The target, an HPt domain-containing protein from Sulfurimonas: MLNKVEIDDTISKEDNIASILELAKSVCDNVFRDKETSFRIPYIYDYSIPANELGLDKKLIIQLIEDYISQIFKTYNMFHDSLENISKTIGSEKELKKLELKNLAHKNLGVARNLRIEDAQVLLTDLMNKHDDLEHLKRCIEALMACAFKLNPSYAYDVLKLKKVKDSL

The starting design, a 78-residue minibinder: NELTDSEKIEETYKMKLESIPLLLDFLKTKDLKKFAILYDIWDDFMDKQASIFDIKERYEFAKNFLEDFEKLVKKFKQ

The two are predicted to dock like this:
Amino acid sequence: MLNKVEIDDTISKEDNIASILELAKSVCDNVFRDKETSFRIPYIYDYSIPANELGLDKKLIIQLIEDYISQIFKTYNMFHDSLENISKTIGSEKELKKLELKNLAHKNLGVARNLRIEDAQVLLTDLMNKHDDLEHLKRCIEALMACAFKLNPSYAYDVLKLKKVKDSL
Amino acid sequence: NELTDSEKIEETYKMKLESIPLLLDFLKTKDLKKFAILYDIWDDFMDKQASIFDIKERYEFAKNFLEDFEKLVKKFKQ
């Protein structure tokens, strides 16, 4: 997903966001179409749920979600590199590489659980546990980014735009 | 008393968000070397801010960052 995003400077921010949301929908459908979930698809995050359950100001939840979006986008290359390391490694060392992936996914799953981000929890749980299906895990990483973008598209767009410029250097 | 917890949350949000337009605006200079420096500083801030959950600490960290970051962006535009 993130590598496929093309920001067109000749159209508005809103039109770019609409294009990215269309891509995000396709990416999520590729993963969630075949999954049983406890939530309705498409998933719509409700900021009031974690605010009420944690006893936190809703404005603080919004900030924590933005922090989550930024952190998830930074994990994109880390997750893909981890999958590549697993695929290239043979013998007993392969289990060490799987453990590295499991730990990265678990850290992010803890945050997603605390913030009640249900679609991310499903994807991160697969990244922790389904190490025998690397093509599925690749799709989970793409969907994880799509799900993060959908949480706050205006914020995610600005962060992604800055990241893409930085990455092109 | 200074700011309530609700006011600190709101001010932290405003200050954090102000940093993004500063970077987006700096791109107009097309100085990509200096942009990369500013981006790395901003990225480090965002990473550290994400690990702070105490309302007062989040506020103070964001306030100190934005003050220094605004000065640096202005200096880099000269």

The site is largely helical. One part of the target, from Asp57 to Lys74, is rich in charged and polar side chains; the other, from Tyr155 to Leu169, sets Leu162 and Val165 among lysines. The binder meets both mainly with its first two helices. Structures and effects alike come from computation, not experiment. Below, mutated residues are the binder's, and the partners they touch are the target's.

The first trial, p.Phe35Leu, replaces a helix 2 ring lying against Leu162, Val165 and Lys166. In this variant, predicted recognition of the target is far poorer. Leucine only grazes Val165, and binder Asp47 loses its hydrogen bond to Gln71. The smaller side chain apparently cannot span the patch.

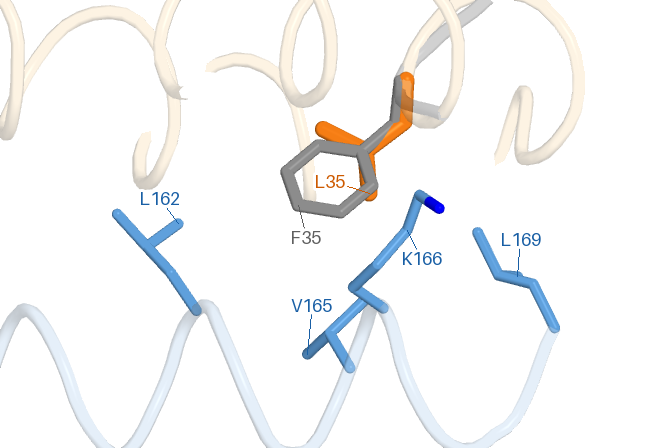
p.Phe35Leu beside target Leu162, Val165 and Lys166, with the old side chain gray, the new one orange and target residues blue. Dashes in these pictures mark polar contacts in a single prediction; the discussion ignores those that don't recur across predictions.

Next come p.Leu27Trp, p.Phe35Met, p.Tyr39Glu and p.Ala50Lys. The first three positions cover the surface from Leu162 to Lys166, while Ala50 rests on Asp67. This binder is predicted to engage much less tightly than the incumbent, the best design so far. No reliable pose emerges, so the contacts cannot explain why.

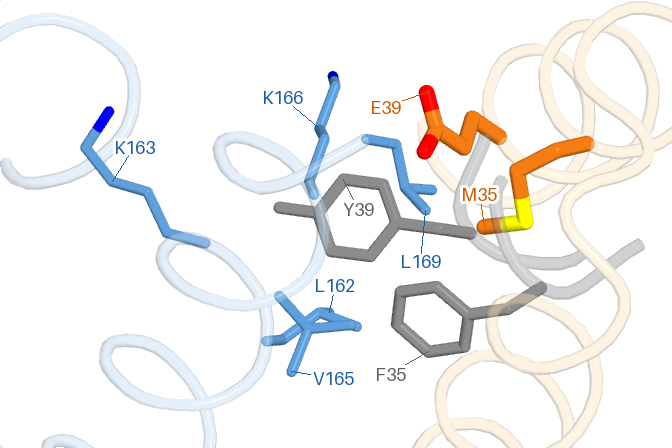
p.Tyr39Glu and p.Phe35Met near target Leu162, Lys163, Val165 and Lys166.

Trial 3 combines p.Ile9Tyr, p.Glu10Trp, p.Lys16Phe and p.Leu32Ile. Ile9 sits against Asp57, Lys59 and Leu60, Glu10 and Lys16 pair with Lys59 and Asp67 respectively, and Leu32 touches Leu169. Modelling suggests far poorer binding. Tyr9 keeps only Leu60, Trp10 lies on Lys59, Phe16 turns to Tyr155, and Ile32 retains its partner. Trading two salt bridges for aromatic contacts probably suits this charged surface badly.

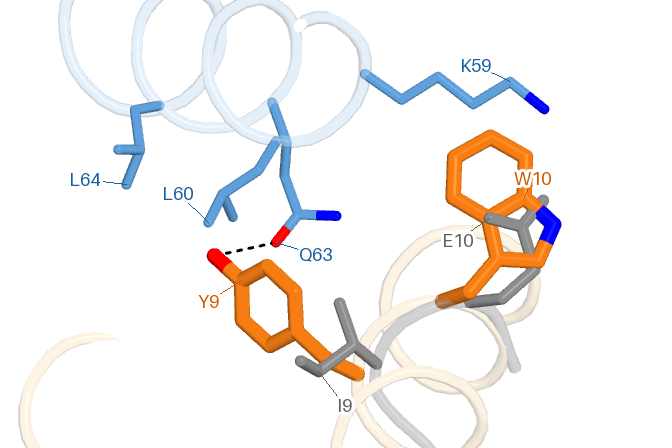
p.Ile9Tyr and p.Glu10Trp near target Lys59, Leu60 and Gln63, with the old binder laid onto the new pose.

In p.Ser6His, p.Phe35Arg, p.Ala36Thr and p.Asp40Glu, the first residue skims Asp57 and the other three all contact Lys166. Should the binder carry these, its affinity is expected to fall sharply. The model cannot place it confidently. Arginine on a hydrophobic patch flanked by lysines is one plausible cause.

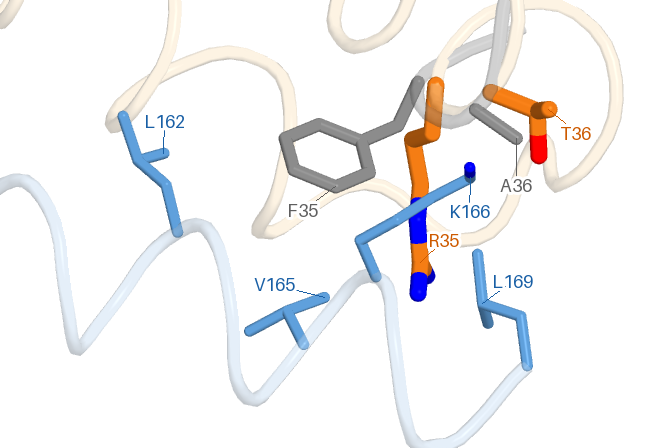
p.Phe35Arg and p.Ala36Thr near target Leu162, Val165 and Lys166, with the variant laid onto the earlier pose.

The change in trial 5 is p.Leu32Lys, on helix 2 against Leu169. The predicted hold on the target is looser. Lysine still touches Leu169, but contacts shift elsewhere, and binder Glu10 loses its bridge to Lys59. A charged residue is presumably a poorer neighbour for leucine.

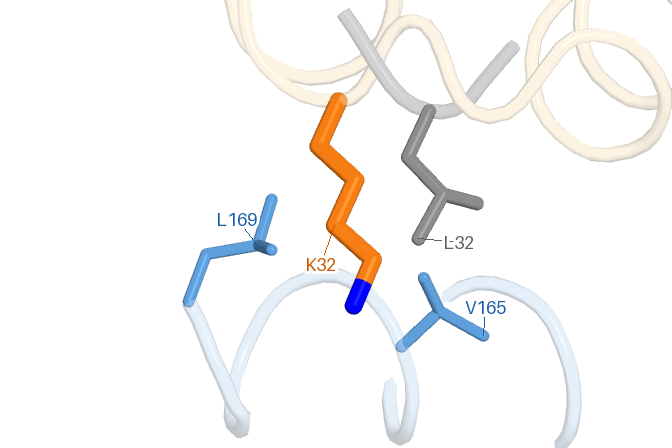
p.Leu32Lys beside target Val165 and Leu169.

On helix 1, p.Tyr13Lys replaces a ring that covers Ile62, Gln63 and Glu66 and hydrogen-bonds to that glutamate. Computed recognition is poorer. Lysine contacts only Gln63, so positive charge near Glu66 seems insufficient by itself.

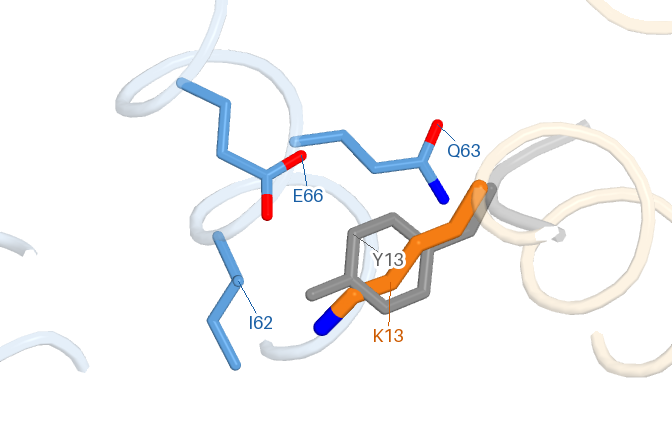
p.Tyr13Lys beside target Ile62, Gln63 and Glu66.

Trial 7 brings p.Ile9Val, p.Asp40Ser, p.Asp43Asn and p.Met46Lys. Ile9 adjoins Asp57, Lys59 and Leu60, the aspartates pair with Lys166 and Lys74 respectively, and Met46 brushes Ser70, Gln71 and Tyr155. The modelled binder engages much less tightly than the incumbent. Val9 lets go of Asp57, both salt bridges vanish, and so does binder Arg58's bridge to Asp67. A new hydrogen bond from Lys46 to Ser70 seems small compensation.

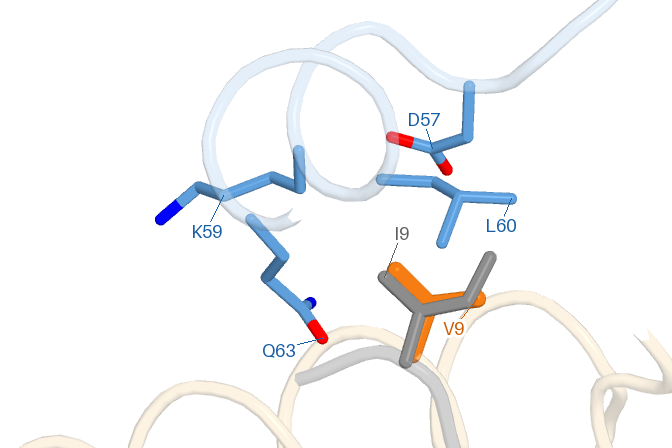
p.Ile9Val beside target Asp57, Lys59, Leu60 and Gln63.

Trial 8 is p.Asp40Tyr alone, at the helix 2 carboxylate paired with Lys166. The calculation suggests far poorer binding. Tyrosine finds no lasting partner, which implies that the ion pair matters and an uncharged ring cannot replace it.

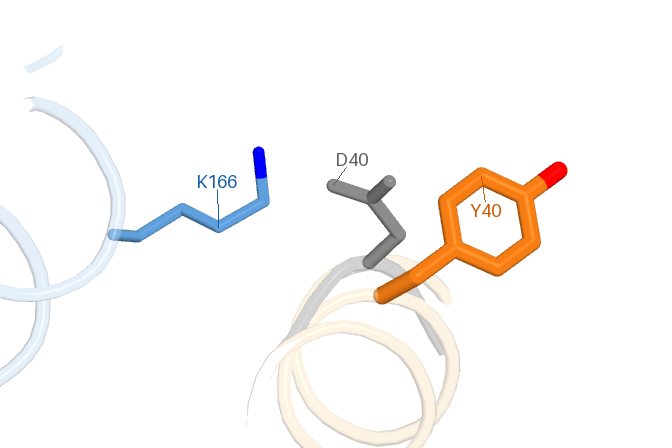
p.Asp40Tyr beside target Lys166.

With p.Leu27Tyr, p.Leu32Trp, p.Tyr39Glu and p.Ala50Leu, the positions involved touch Val165, Leu169, the Leu162–Lys163–Lys166 cluster and Asp67, in that order. If the binder carries all four, its predicted affinity drops steeply. There is no dependable pose; three enlarged side chains might crowd the interface, but that is conjecture.

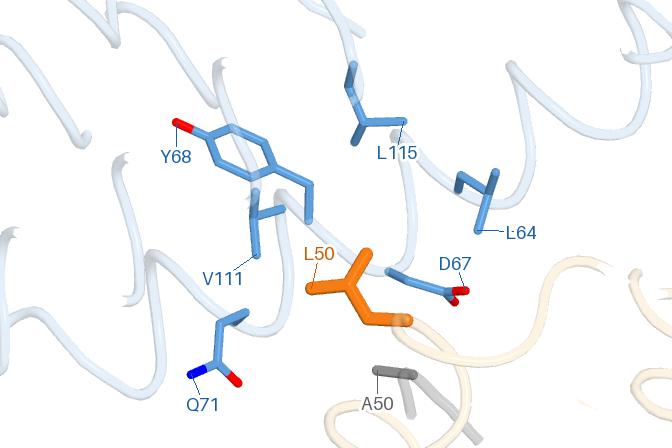
p.Ala50Leu near target Leu64, Asp67, Tyr68 and Gln71.

Trial 10, p.Tyr13Arg, revisits the tyrosine over Ile62, Gln63 and Glu66. The predicted hold is tighter, and this becomes the incumbent. Arginine keeps all three contacts and forms a salt bridge with Glu66. Its long chain and flat guanidinium probably supply both coverage and charge pairing, where lysine achieved little of either.

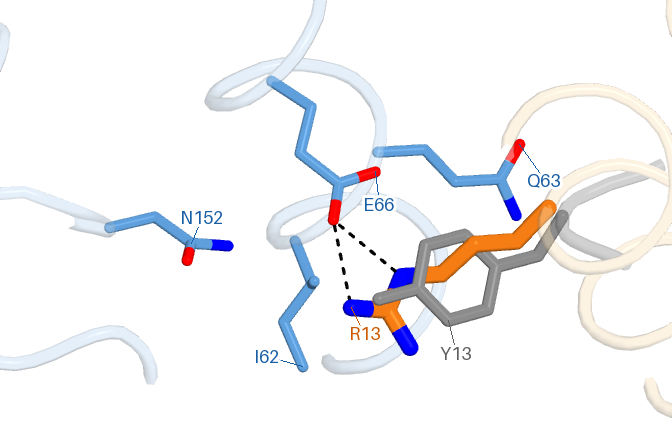
p.Tyr13Arg beside target Ile62, Gln63 and Glu66.

On helix 3, p.Glu67Lys reverses a charge that has no steady partner. Predicted recognition is intact, and the incumbent stays. Lysine also stands clear of the target, likely explaining the indifference.

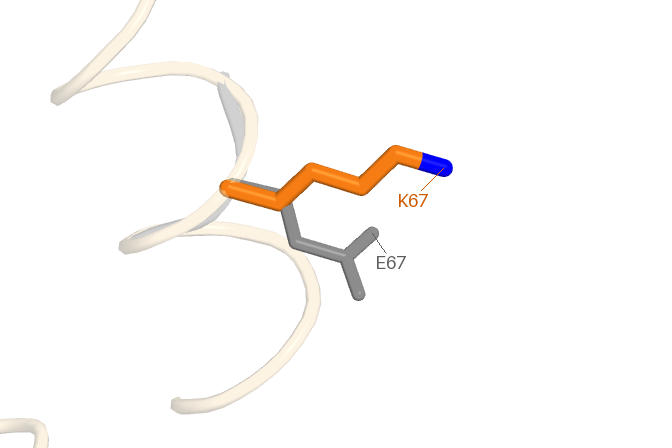
p.Glu67Lys, with no target residue close enough to draw.

Trial 12 applies p.Phe35Leu to the Arg13 design, where the ring still covers Leu162, Val165 and Lys166. This binder is expected to engage far less tightly than the incumbent. Again leucine scarcely reaches Val165, and binder Ala36 leaves Lys166. The same result in two backgrounds argues that the ring is an anchor.

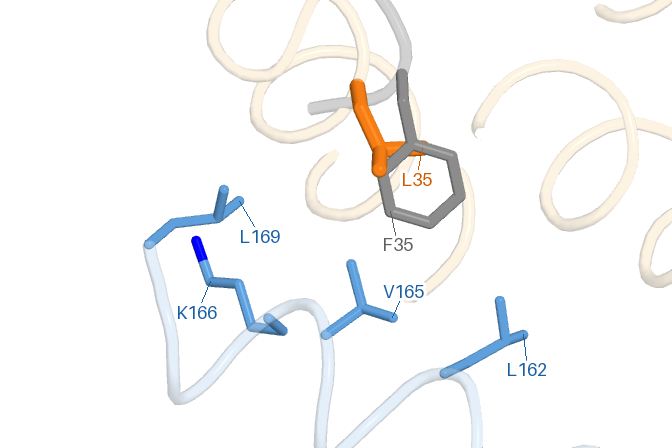
p.Phe35Leu near target Leu162, Val165, Lys166 and Leu169.

Then p.Asp47Lys replaces a helix 2 residue hydrogen-bonded to Gln71 and paired with Lys74. Modelling suggests essentially unchanged binding, and the mutation is not kept. Both interactions disappear, with lysine merely brushing Lys74. The contacts do not explain this tolerance, though binder Asp43 offers Lys74 another partner.

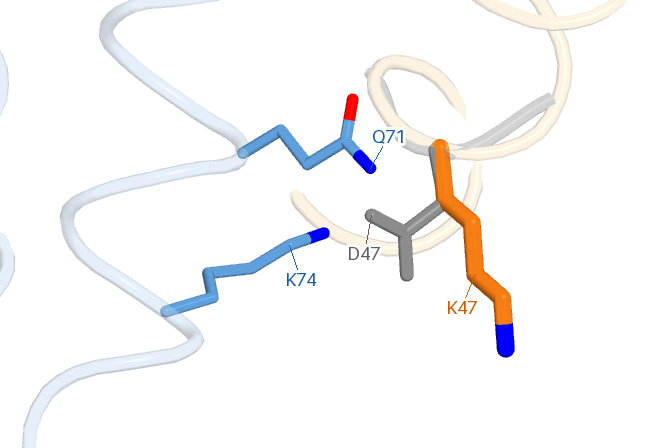
p.Asp47Lys beside target Gln71 and Lys74.

Trial 14 joins p.Arg13Gln, at the Glu66 bridge, with p.Leu23Tyr, p.Leu27Phe and p.Phe53Leu, which sit on Leu162, Val165 and Leu64 respectively. With these, affinity is predicted to fall a long way. Gln13 only hydrogen-bonds to Glu66 and gives up Ile62. The other three keep their partners, but binder Leu17 and Ile20 leave Tyr155, perhaps because the new rings displace helix 1.

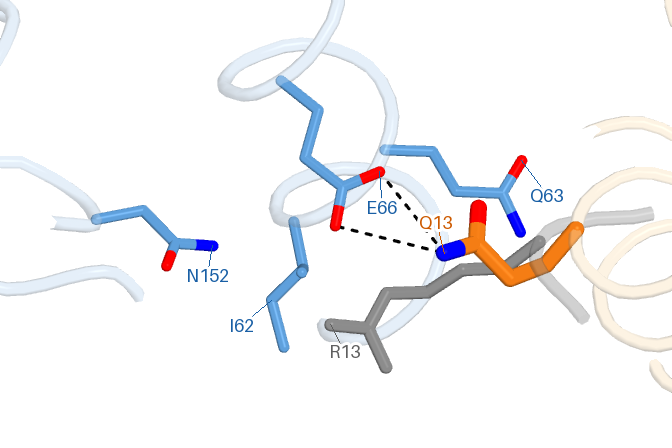
p.Arg13Gln beside target Ile62, Gln63 and Glu66.

Here p.Arg13Gln comes with p.Ala36Lys, p.Tyr39Lys and p.Asp47Tyr. Arg13 pairs with Glu66, Ala36 and Tyr39 flank Lys166, and Asp47 binds Gln71 and Lys74. The computed hold is looser. Lys36 moves to Leu169, Lys39 loses Lys163, and Tyr47 spreads over Gln71, Lys74 and Lys107. Binder Lys16 gains a bridge to Glu66, but those from positions 13, 43 and 47 go, plausibly a net cost.

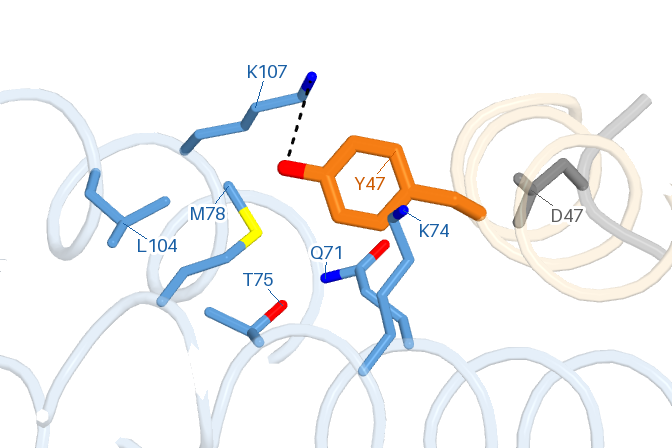
p.Asp47Tyr near target Gln71, Lys74 and Lys107.

Trial 16 comprises p.Pro21Lys, p.Gln49Asn, p.Ala50Ser and p.Lys75Glu. Positions 21 and 75 have no steady partners, Gln49 skims Asp67, and Ala50 touches Asp67 and Gln71. Predicted recognition is better, and all four pass into the new incumbent. Asn49 grazes Gln63, Ser50 keeps only Asp67, and binder Arg13 loses Gln63, so contacts do not account for the gain. Removing a proline could steady helix 1, but no mutation is tested separately.

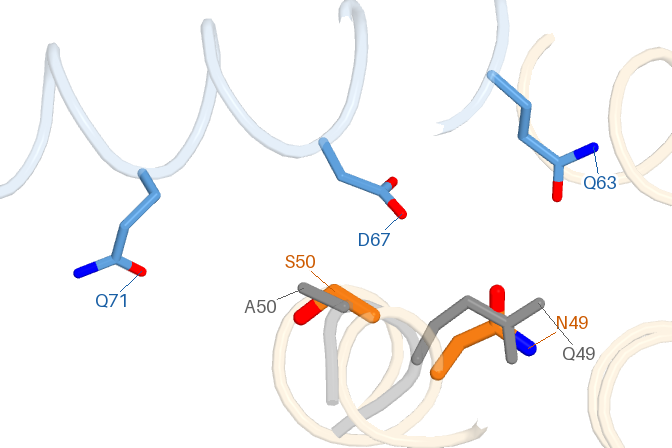
p.Ala50Ser and p.Gln49Asn near target Gln63, Asp67 and Gln71.

Next are p.Leu17Tyr, p.Tyr39Lys, p.Asp47Gln and p.Asn49Ile. Leu17 rests on Tyr155, Tyr39 on Leu162, Lys163 and Lys166, and the other two now make only glancing contacts. The variant is modelled to engage about as tightly as the incumbent, which stays. Tyr17 adds a hydrogen bond to Glu66, while binder Arg13 packs less extensively and Lys39 drops Lys163. Gains and losses may cancel.

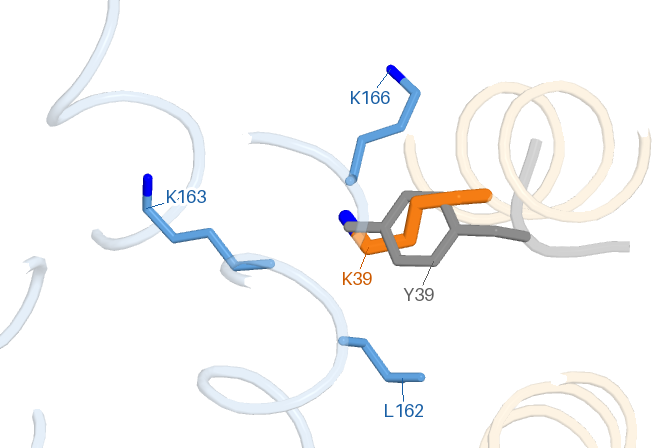
p.Tyr39Lys beside target Leu162, Lys163 and Lys166.

Trial 18 makes p.Leu17Thr, at the Tyr155 contact, with p.Leu23Met, p.Phe35Leu and p.Trp42Tyr, all bordering Leu162. The calculation suggests much poorer binding. None of the replacements holds a steady contact. Losing Phe35 may suffice, judging from its single mutants, though the others could contribute.

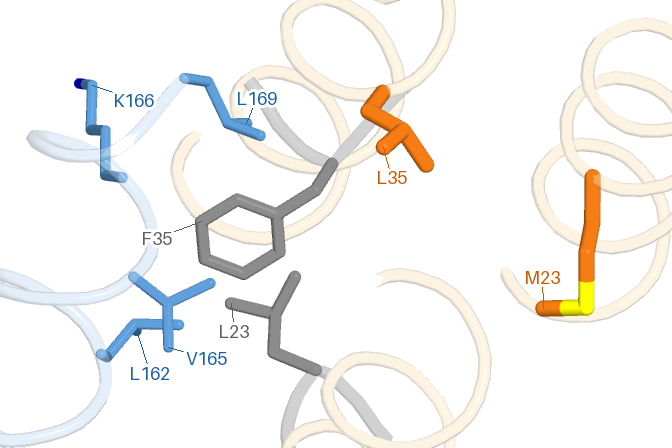
p.Phe35Leu and p.Leu23Met near target Leu162, Val165 and Lys166.

The best design overall is that of trial 16, carrying p.Tyr13Arg, p.Pro21Lys, p.Gln49Asn, p.Ala50Ser and p.Lys75Glu. It has a confidently modelled interface and is predicted to bind far better than the start.

Its sequence: NELTDSEKIEETRKMKLESIKLLLDFLKTKDLKKFAILYDIWDDFMDKNSSIFDIKERYEFAKNFLEDFEKLVKEFKQ

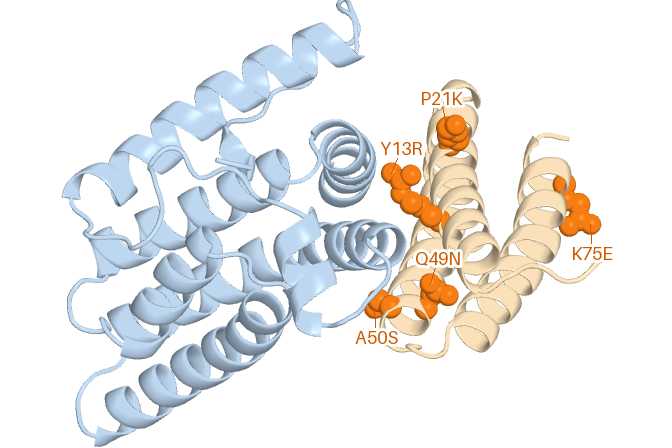
The final complex, with the target pale blue, the binder pale orange and side chains differing from the start as orange spheres.

The predictions favor a binder that covers the target's Leu162–Val165 patch with hydrophobic side chains and pairs with the surrounding charges. Single mutations give the clearest guidance: phenylalanine at binder position 35, aspartate at 40 facing Lys166, arginine at 13 reaching Ile62 and Glu66, and leucine over lysine at 32 against Leu169. Less directly, the models support keeping binder Ile9 by Leu60, binder Leu23, Leu24, Leu27 and Trp42 around the patch, and the bridges from binder Lys16 and Arg58 to Asp67 and from binder Asp43 to Lys74. Binder positions 47 and 67 tolerate charge reversal. The predictions disfavor shrinking Phe35, removing the charge at 40, putting lysine at 13, and crowding several bulky replacements into the interface at once.